Side-chain swaps in an antibody Fv designed against a bacterial MarR family transcriptional regulator

Target sequence: MIDPVIQRLLEKAIDTPVKLHLLLMFHENARMDGTAHEIANRVCRDIWSVAQALDELVEDGVMGRSVSSKGDLRYRYAPQPENHEPIKRLIAGYDDPIERDLLQRLIRDLSTYAAYRRSSAWEYQIA

Starting design: VH: EVQLVESGGGLVQPGGSLRLSCAASGFTLGDYFMNWVRQAPGKGLEWVGEIKPEILNGTTHYAESVKGRFTISRDDSKNSLYLQMNSLKTEDTAVYYCAREARPLYSKNGFEYEEAPWGQGTTVTVSS VL: DIVMTQTPLSLSVTPGQPASISCKSSQSLLNSDSTNRLNWVLQKPGQSPQRLIYEASDRDSGVPDRFSGSGSGTDFTLKISRVEAEDVGVYYCMQDLTVLTFGQGTKLEIK

Modelled complex:
Amino acid sequence: MIDPVIQRLLEKAIDTPVKLHLLLMFHENARMDGTAHEIANRVCRDIWSVAQALDELVEDGVMGRSVSSKGDLRYRYAPQPENHEPIKRLIAGYDDPIERDLLQRLIRDLSTYAAYRRSSAWEYQIA
Amino acid sequence: EVQLVESGGGLVQPGGSLRLSCAASGFTLGDYFMNWVRQAPGKGLEWVGEIKPEILNGTTHYAESVKGRFTISRDDSKNSLYLQMNSLKTEDTAVYYCAREARPLYSKNGFEYEEAPWGQGTTVTVSS
Amino acid sequence: DIVMTQTPLSLSVTPGQPASISCKSSQSLLNSDSTNRLNWVLQKPGQSPQRLIYEASDRDSGVPDRFSGSGSGTDFTLKISRVEAEDVGVYYCMQDLTVLTFGQGTKLEIK
């Protein structure tokens, strides 16, 4: 039912509701950057979950991270080319209410075991 | 060796149409935010509009003074940017520049490490 | 809608003397990363514009150190410590926080 290209992106990178929220916000505001604190305030979520999501999105080629002259970690939208088509399809699907509901349900299912998938025990199973 | 070269300017009557081109070389045009900027004779610089990178579906935004009359587009196969100008007015008389923002969207750094090049400009004269 | 206001609009300077140009924005240009999204652009006679300063105070490659930018938030200044004949042209401040908006320009002339 869901586009395999989109499904692969969700499983690889956009596997929690926080990450979807961040992707949507940054895609709409592609020039924006900020610290985890500033971004957490903008999405109205706790700083710890946002900071962890941002770092994982950097690892998965959706976000970029740099150190400012004051030593602060700053994040910005930096989708790597291999993610361009998957992201475009995800955003287009999210505009449709029916596809949006399906995407949200799949992400909730993925988030049920996201911590397990990123632990060393889970990583051994998928390697 | 990044270059932007505008073309297509000329003399046109009020109410007419004209299409400007901007040929890019040395970089992939669809990876960058691109802008059209104009300068009326003896006047300052005025932003005309932008087109976003291809991943952002090439979404465009326009200055209020040209909205509804001008259309920005991109042809990735020719690595070229276009400005379609319709319903031209005498106040549209200007030199038109295309300009690239310094950073491609996929760059992870927040630093301005690339130049922000402008083309040489092409002149549009709207006069009866 | 960010409005950029430059002063003065015209400046006549004896060679070797300093020059100062002010730019004020209707909204703060301070980005969330603590950088100011303010640029200074020079257009020399008969030439296309070229960027001199980005992030309020950082010089582009090849820009002489007699050019310095300062300011934060809504108030910005470009200074030329010793004006030379090659500095003649029109200076624009430009914000790139949202889209692009320019000040009116300051024409720098030599007395």
């Amino acid at each position: 039912m869901i586009d395999p290209v989109i499904q692969r992106l969700l499983e690889k990178a956009i596997d929690t509701p926080v990450k979807l929220h961040l992707l949507l916000m940054f895609h709409e505001n592609a020039r924006m950057d900020g610290t985890a604190h500033e971004i957490a305030n903008r999405v109205c979520r706790d700083i710890w979950s946002v900071a962890q999501a941002l770092d994982e999105l950097v690892e998965d080629g959706v976000m970029g991270r740099s150190v400012s002259s004051k030593g602060d970690l700053r994040y910005r939208y930096a989708p790597q080319p291999e993610n361009h088509e998957p992201i475009k399809r995800l955003i287009a699907g999210y505009d449709d209410p029916i596809e949006r509901d399906l995407l949200q349900r799949l992400i909730r299912d993925l988030s049920t075991y996201a911590a397990y998938r990123r632990s060393s025990a889970w990583e051994y199973q998928i390697a | 060796e990044v270059q932007l070269v505008e073309s297509g300017g000329g003399l046109v009557q009020p109410g007419g149409s004209l299409r400007l081109s901007c040929a890019a070389s040395g970089f992939t045009l669809g990876d960058y935010f691109m802008n059209w900027v104009r300068q009326a004779p003896g006047k300052g610089l005025e932003w005309v509009g932008e087109i976003k990178p291809e991943i952002l579906n090439g979404t465009t935004h326009y200055a209020e003074s040209v909205k509804g009359r001008f259309t920005i587009s991109r042809d990735d196969s020719k690595n070229s940017l276009y400005l379609q100008m319709n319903s031209l007015k005498t106040e549209d008389t200007a030199v038109y520049y295309c300009a690239r923002e310094a950073r491609p969207l996929y760059s992870k750094n927040g630093f301005e490490y690339e130049e922000a090049p402008w083309g040489q400009g092409t002149t549009v004269t709207v006069s009866s | 809608d960010i409005v950029m206001t430059q002063t003065p609009l015209s400046l006549s300077v004896t060679p070797g003397q300093p020059a100062s140009i002010s730019c004020k924005s209707s909204q703060s240009l301070l980005n969330s990363d603590s950088t100011n999204r303010l640029n200074w652009v020079l257009q020399k006679p008969g030439q296309s514009p070229q960027r001199l300063i980005y992030e309020a105070s950082d010089r582009d490659s090849g820009v002489p150190d007699r050019f310095s930018g300062s300011g934060s938030g809504t108030d910005f200044t470009l200074k030329i410590s010793r004006v030379e004949a090659e500095d003649v042209g029109v200076y624009y401040c430009m914000q790139d926080l949202t889209v692009l908006t320019f000040g009116q320009g300051t024409k720098l002339e030599i007395k």

The site spanned helices, strands and loops of the regulator. Target Arg31 lay against heavy Phe33 and formed salt bridges with heavy Glu50 and Glu101. Heavy Ile55, Leu56 and Leu105 covered target His27, Tyr77, Pro79 and His84, and heavy Glu54 paired with target Lys88. All structures and binding changes were computed, and none was measured in the lab. Residues marked heavy or light belong to the binder, and numbering is sequential along each chain.

The first candidate, heavy p.Glu101Asp with heavy p.Ser107Asp, sent predicted binding far down from the starting design, which remained the working design. Heavy Glu101 had paired with target Arg31, while heavy Ser107 had only brushed target Arg76 and Ala78. The shorter aspartate may have reached the arginine poorly, but no reliable pose emerged to confirm this.

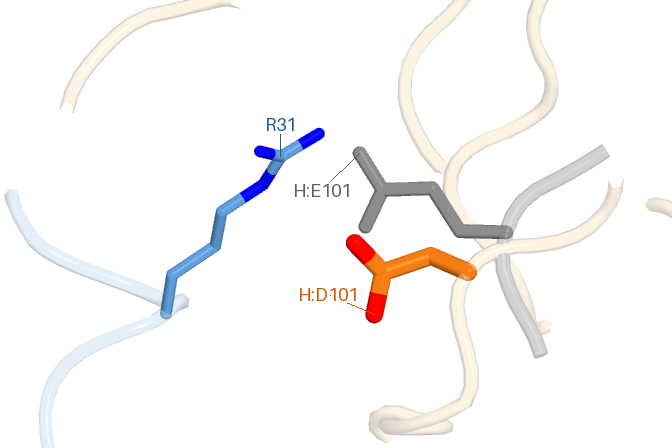
Heavy p.Glu101Asp beside target Arg31, with the old side chain gray, the new one orange and the target blue. Dashes in these pictures mark polar contacts in a single prediction; the description keeps to bonds found in a majority of the models.

Heavy p.Phe33Ile with light p.Asp96Gly was expected to bind far more weakly than the working design. Heavy Phe33 had rested on target Arg31, which light Asp96 had grazed. The candidate could not be placed with confidence. An aromatic face suits arginine, and isoleucine offers none, although the glycine could also have loosened its loop.

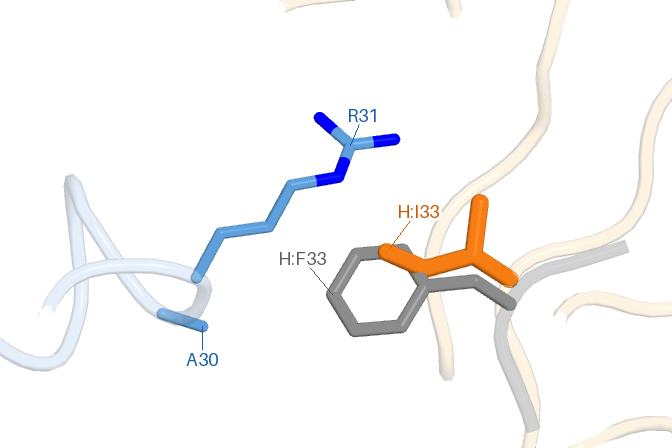
Heavy p.Phe33Ile with target Ala30 and Arg31.

For light p.Asn31Ala with light p.Ser32Lys, computed binding strength shrank sharply. Light Ser32 had hydrogen-bonded to the backbone of target Asp33, with light Asn31 just touching that residue. The new pose was uncertain, but a long, positive lysine may have fitted badly near the target's arginines.

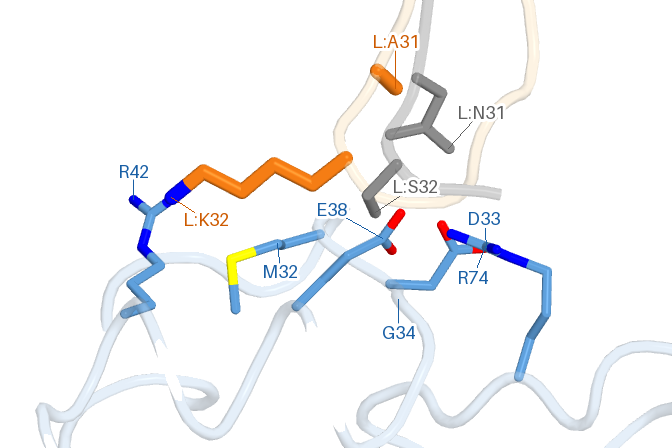
Light p.Ser32Lys and p.Asn31Ala laid onto the earlier pose, near target Asp33, Glu38, Arg42 and Arg74.

Heavy p.Glu50Thr with heavy p.Leu105Phe was highly detrimental to modelled binding. Threonine could not reproduce the salt bridge from heavy Glu50 to target Arg31, and phenylalanine added bulk where heavy Leu105 had met target Tyr77 and Pro79. No dependable complex resulted, and either swap could have been responsible.

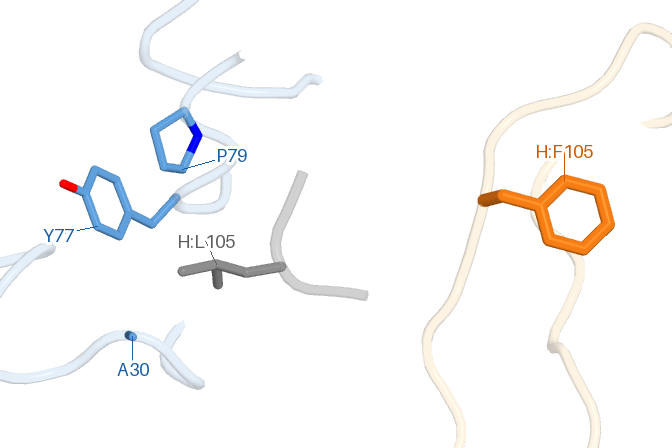
Heavy p.Leu105Phe laid onto the earlier pose, with target Ala30, Tyr77 and Pro79.

Heavy p.Phe33Gln with light p.Thr98Asn appeared to impair predicted binding severely. Both original residues had engaged target Arg31, the phenylalanine by packing and the threonine through a backbone hydrogen bond. The candidate's placement was unresolved. As with isoleucine, loss of the ring was a plausible but unisolated cause.

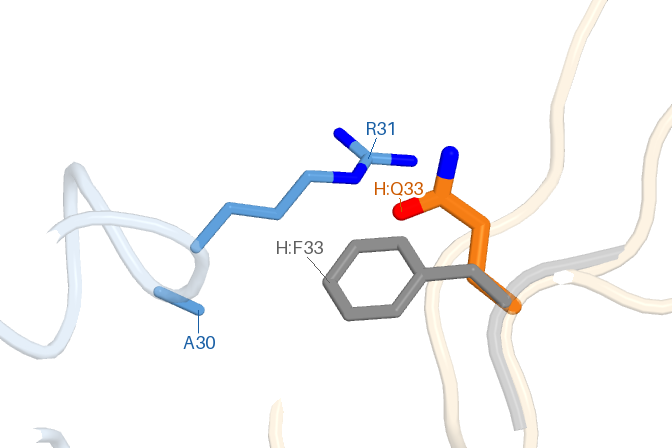
Heavy p.Phe33Gln laid onto the earlier pose, with target Ala30 and Arg31.

Heavy p.Phe111Leu with light p.Asp96Gly brought computed binding far below that of the working design. The original residues had only skimmed target Val67 and Arg31, respectively, and no trustworthy pose was found. Such faint contacts did not explain the loss.

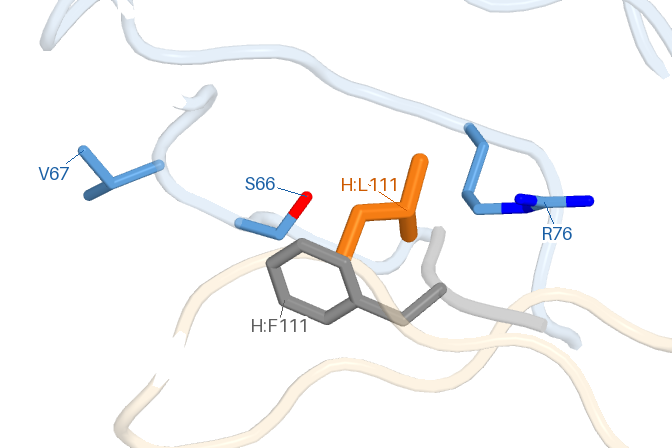
Heavy p.Phe111Leu laid onto the earlier pose, with target Ser66, Val67 and Arg76.

Heavy p.Ile55Ser with heavy p.Leu105Ile was predicted to show much weaker binding. Heavy Ile55 had covered target Pro79 and His84, and heavy Leu105 had covered target Tyr77 and Pro79. New contacts could not be assigned reliably. A small polar serine and a differently branched isoleucine may have filled this largely nonpolar patch poorly.

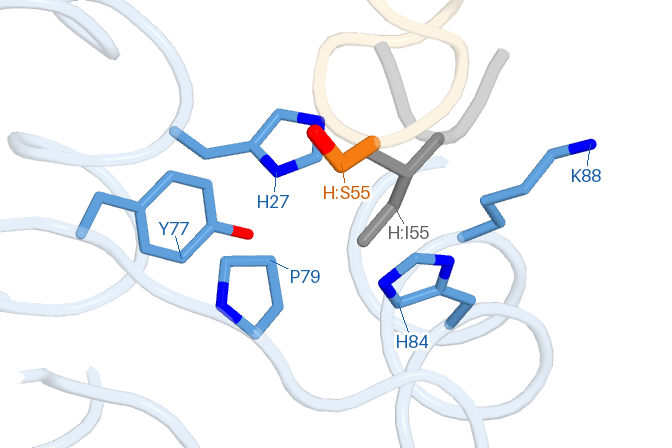
Heavy p.Ile55Ser laid onto the earlier pose, with target His27, Tyr77, Pro79, His84 and Lys88.

For heavy p.Ile55Trp with heavy p.Phe111Thr, modelled binding strength fell steeply, and the starting sequence was still the working design. No convincing pose emerged. Tryptophan may have been too large for the isoleucine's place against target Pro79 and His84, while threonine removed the ring near target Val67.

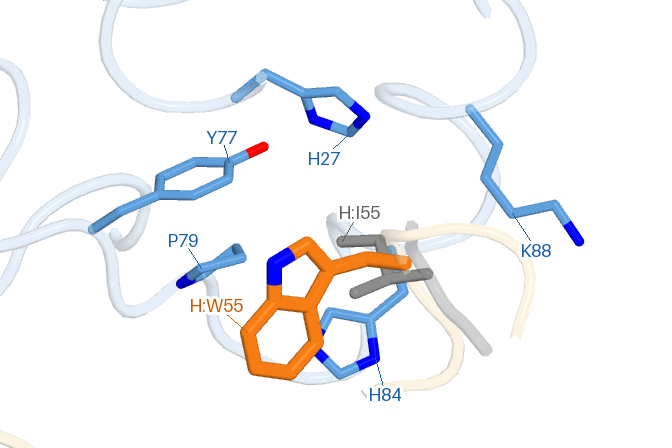
Heavy p.Ile55Trp with target His27, Tyr77, Pro79, His84 and Lys88.

Heavy p.Arg103Phe with light p.Asn31Glu was beneficial for predicted binding and became the working design. Heavy Arg103 had pressed a positive charge against target Arg76, and phenylalanine kept the packing while presumably relieving the repulsion. Light Glu31 lay against target Met32, whereas asparagine had grazed target Asp33. Elsewhere, heavy Ser107 and Phe111 gained backbone hydrogen bonds to target Gln80 and Ser66, respectively, and heavy Phe111 settled on target Gly64.

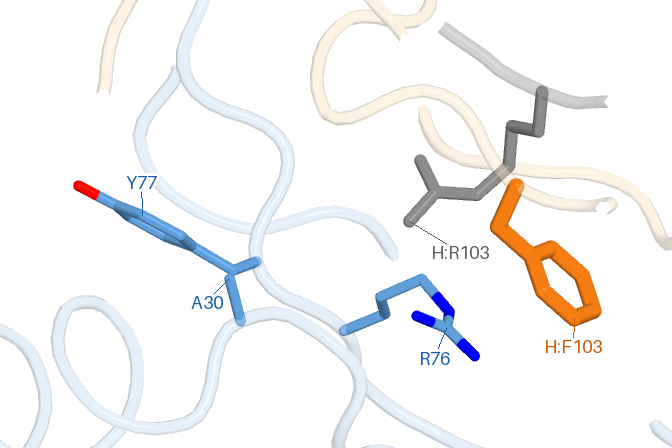
Heavy p.Arg103Phe with target Ala30, Arg76 and Tyr77.

Heavy p.Asn57Gly with heavy p.Leu105Phe took computed binding far down from this new working design. Glycine lost the asparagine's hydrogen bond to target Lys88. Heavy Leu105 had rested on target Ala30 and Tyr77, but phenylalanine lay on target Pro79, and heavy Leu56 picked up the alanine. Both candidates carrying heavy Phe105 fared badly, suggesting a poor fit, although each included another swap.

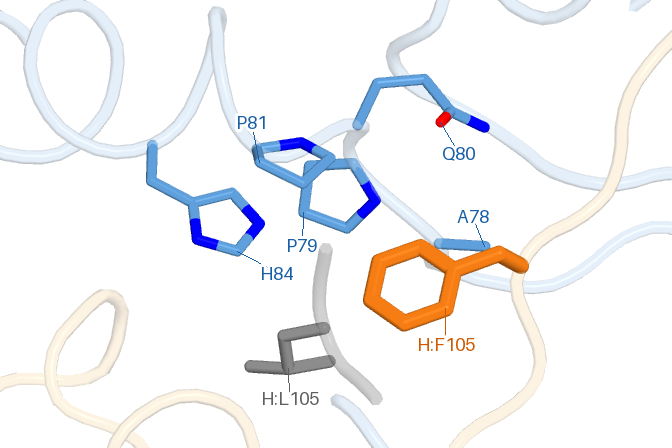
Heavy p.Leu105Phe, with the old binder laid onto the new pose, near target Ala78, Pro79, Gln80, Pro81 and His84.

Heavy p.Ile55Val with heavy p.Phe111Tyr appeared to impair modelled binding. The shorter valine held target Pro79 and His84 but no longer reached Ile87 or Lys88. Heavy Phe111 had lain across target strand residues Gly64 to Ser66 and Arg74 to Arg76, whereas tyrosine made no lasting contact. Its added hydroxyl may have been hard to accommodate there.

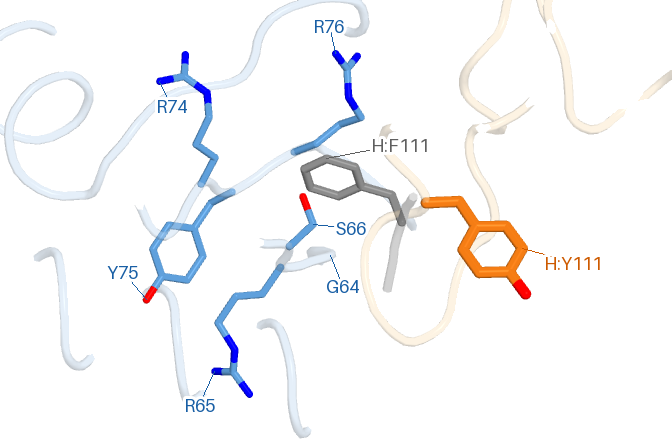
Heavy p.Phe111Tyr with target Gly64 to Ser66 and Arg74 to Arg76.

Heavy p.Tyr106Ala with heavy p.Glu114Ser was expected to bind more strongly than the working design, and both swaps were carried forward. Tyrosine had contacted target Gln80 and Pro81, while alanine kept only the proline. Heavy position 114 had no stable contact before or after, and the backbone hydrogen bonds from heavy Ser107 and Phe111 were lost. The contacts therefore did not account for the gain.

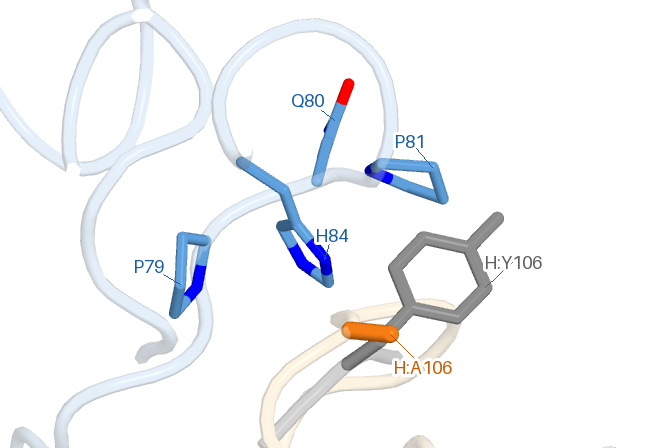
Heavy p.Tyr106Ala with target Pro79, Gln80, Pro81 and His84.

For heavy p.Ser107Gly with heavy p.Tyr113Asp, predicted binding strength grew, and this candidate became the working design. Glycine, like serine, only brushed target Ala78 to Gln80, and neither residue at heavy position 113 engaged the target consistently. However, heavy Phe111 gained packing against target Asp33, and light Arg37 no longer sat near the like charge of target Arg76. The benefit may have come indirectly, through a change in loop shape.

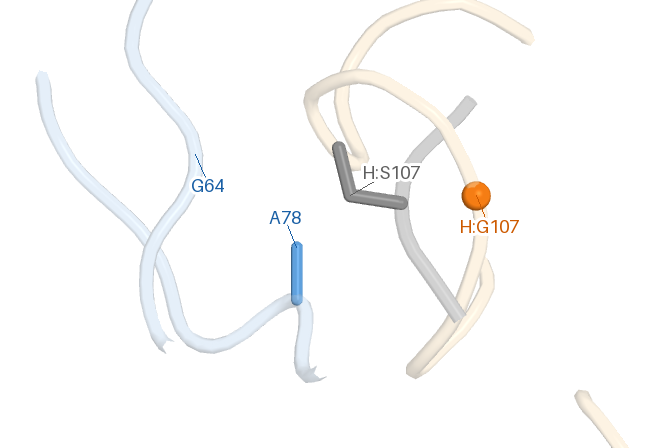
Heavy p.Ser107Gly with target Gly64 and Ala78.

Heavy p.Asn57Ser with light p.Asp33Glu was about neutral for computed binding and was not kept. Heavy position 57 remained at the fringe of target Lys88. Light Asp33 had skimmed target His37, Glu38 and Asn41, whereas the longer glutamate hydrogen-bonded to Asn41 and pressed against the like-charged Glu38. Heavy Leu56 gained target Ala30 as heavy Ile55 lost target Lys88. These gains and costs may have cancelled.

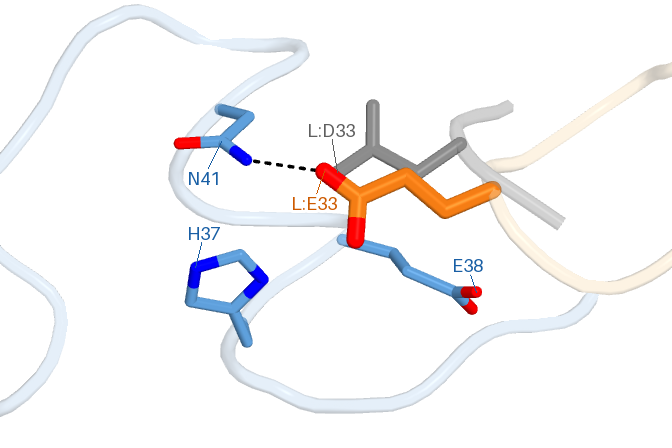
Light p.Asp33Glu with target His37, Glu38 and Asn41.

Heavy p.Phe103Arg with heavy p.Leu105Ser appeared to impair predicted binding greatly. The restored arginine formed a salt bridge with target Asp33 but again brought positive charge against target Arg76. Serine gave up the leucine's packing on target Ala30 and Tyr77 and its backbone hydrogen bond to His84, merely grazing Arg76 to Pro79. Heavy Ile55 also exchanged target Lys88 for Tyr77. Repulsion and lost nonpolar contact could both have contributed.

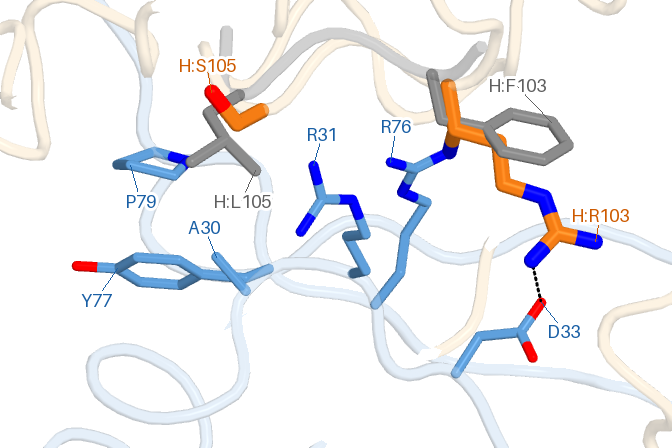
Heavy p.Leu105Ser and p.Phe103Arg with target Ala30, Arg31, Asp33, Arg76, Tyr77 and Pro79.

The best design overall carried heavy p.Arg103Phe, p.Tyr106Ala, p.Ser107Gly, p.Tyr113Asp and p.Glu114Ser, together with light p.Asn31Glu. It was predicted to bind far better than the start, and its interface was modelled with confidence.

Final design: VH: EVQLVESGGGLVQPGGSLRLSCAASGFTLGDYFMNWVRQAPGKGLEWVGEIKPEILNGTTHYAESVKGRFTISRDDSKNSLYLQMNSLKTEDTAVYYCAREAFPLAGKNGFEDSEAPWGQGTTVTVSS VL: DIVMTQTPLSLSVTPGQPASISCKSSQSLLESDSTNRLNWVLQKPGQSPQRLIYEASDRDSGVPDRFSGSGSGTDFTLKISRVEAEDVGVYYCMQDLTVLTFGQGTKLEIK

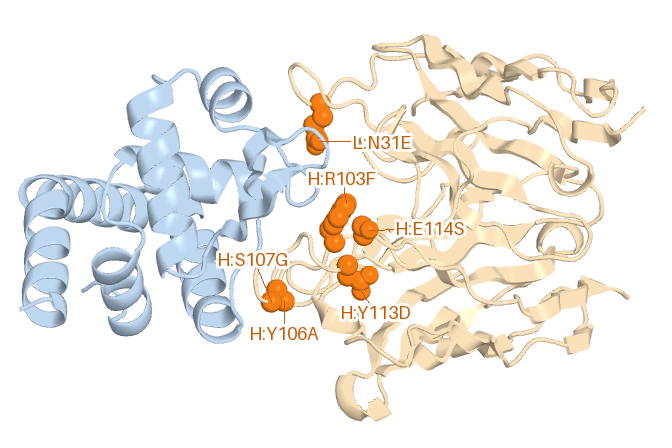
The whole final complex, with the target pale blue, the binder pale orange and side chains that differ from the start as orange spheres.

Because swaps came in pairs, preferences at single positions remained inferences. The predictions favored surrounding target Arg31 with an aromatic ring at heavy 33 and glutamates at heavy 50 and 101. They favored medium-sized aliphatic side chains on the neighboring patch, with heavy Ile55 against target Pro79, His84, Ile87 and Lys88, and heavy Leu105 against target Ala30 and Tyr77. Phenylalanine suited both heavy 103, beside target Arg76, and heavy 111, across the strands. Light Glu31, small residues at heavy 106 and 107, and heavy Asp113 and Ser114 accompanied gains. The predictions argued against placing positive charge beside target Arg76, shortening or removing the acids around target Arg31, replacing the rings at heavy 33 and 111, or changing side-chain size or shape at heavy 55 and 105.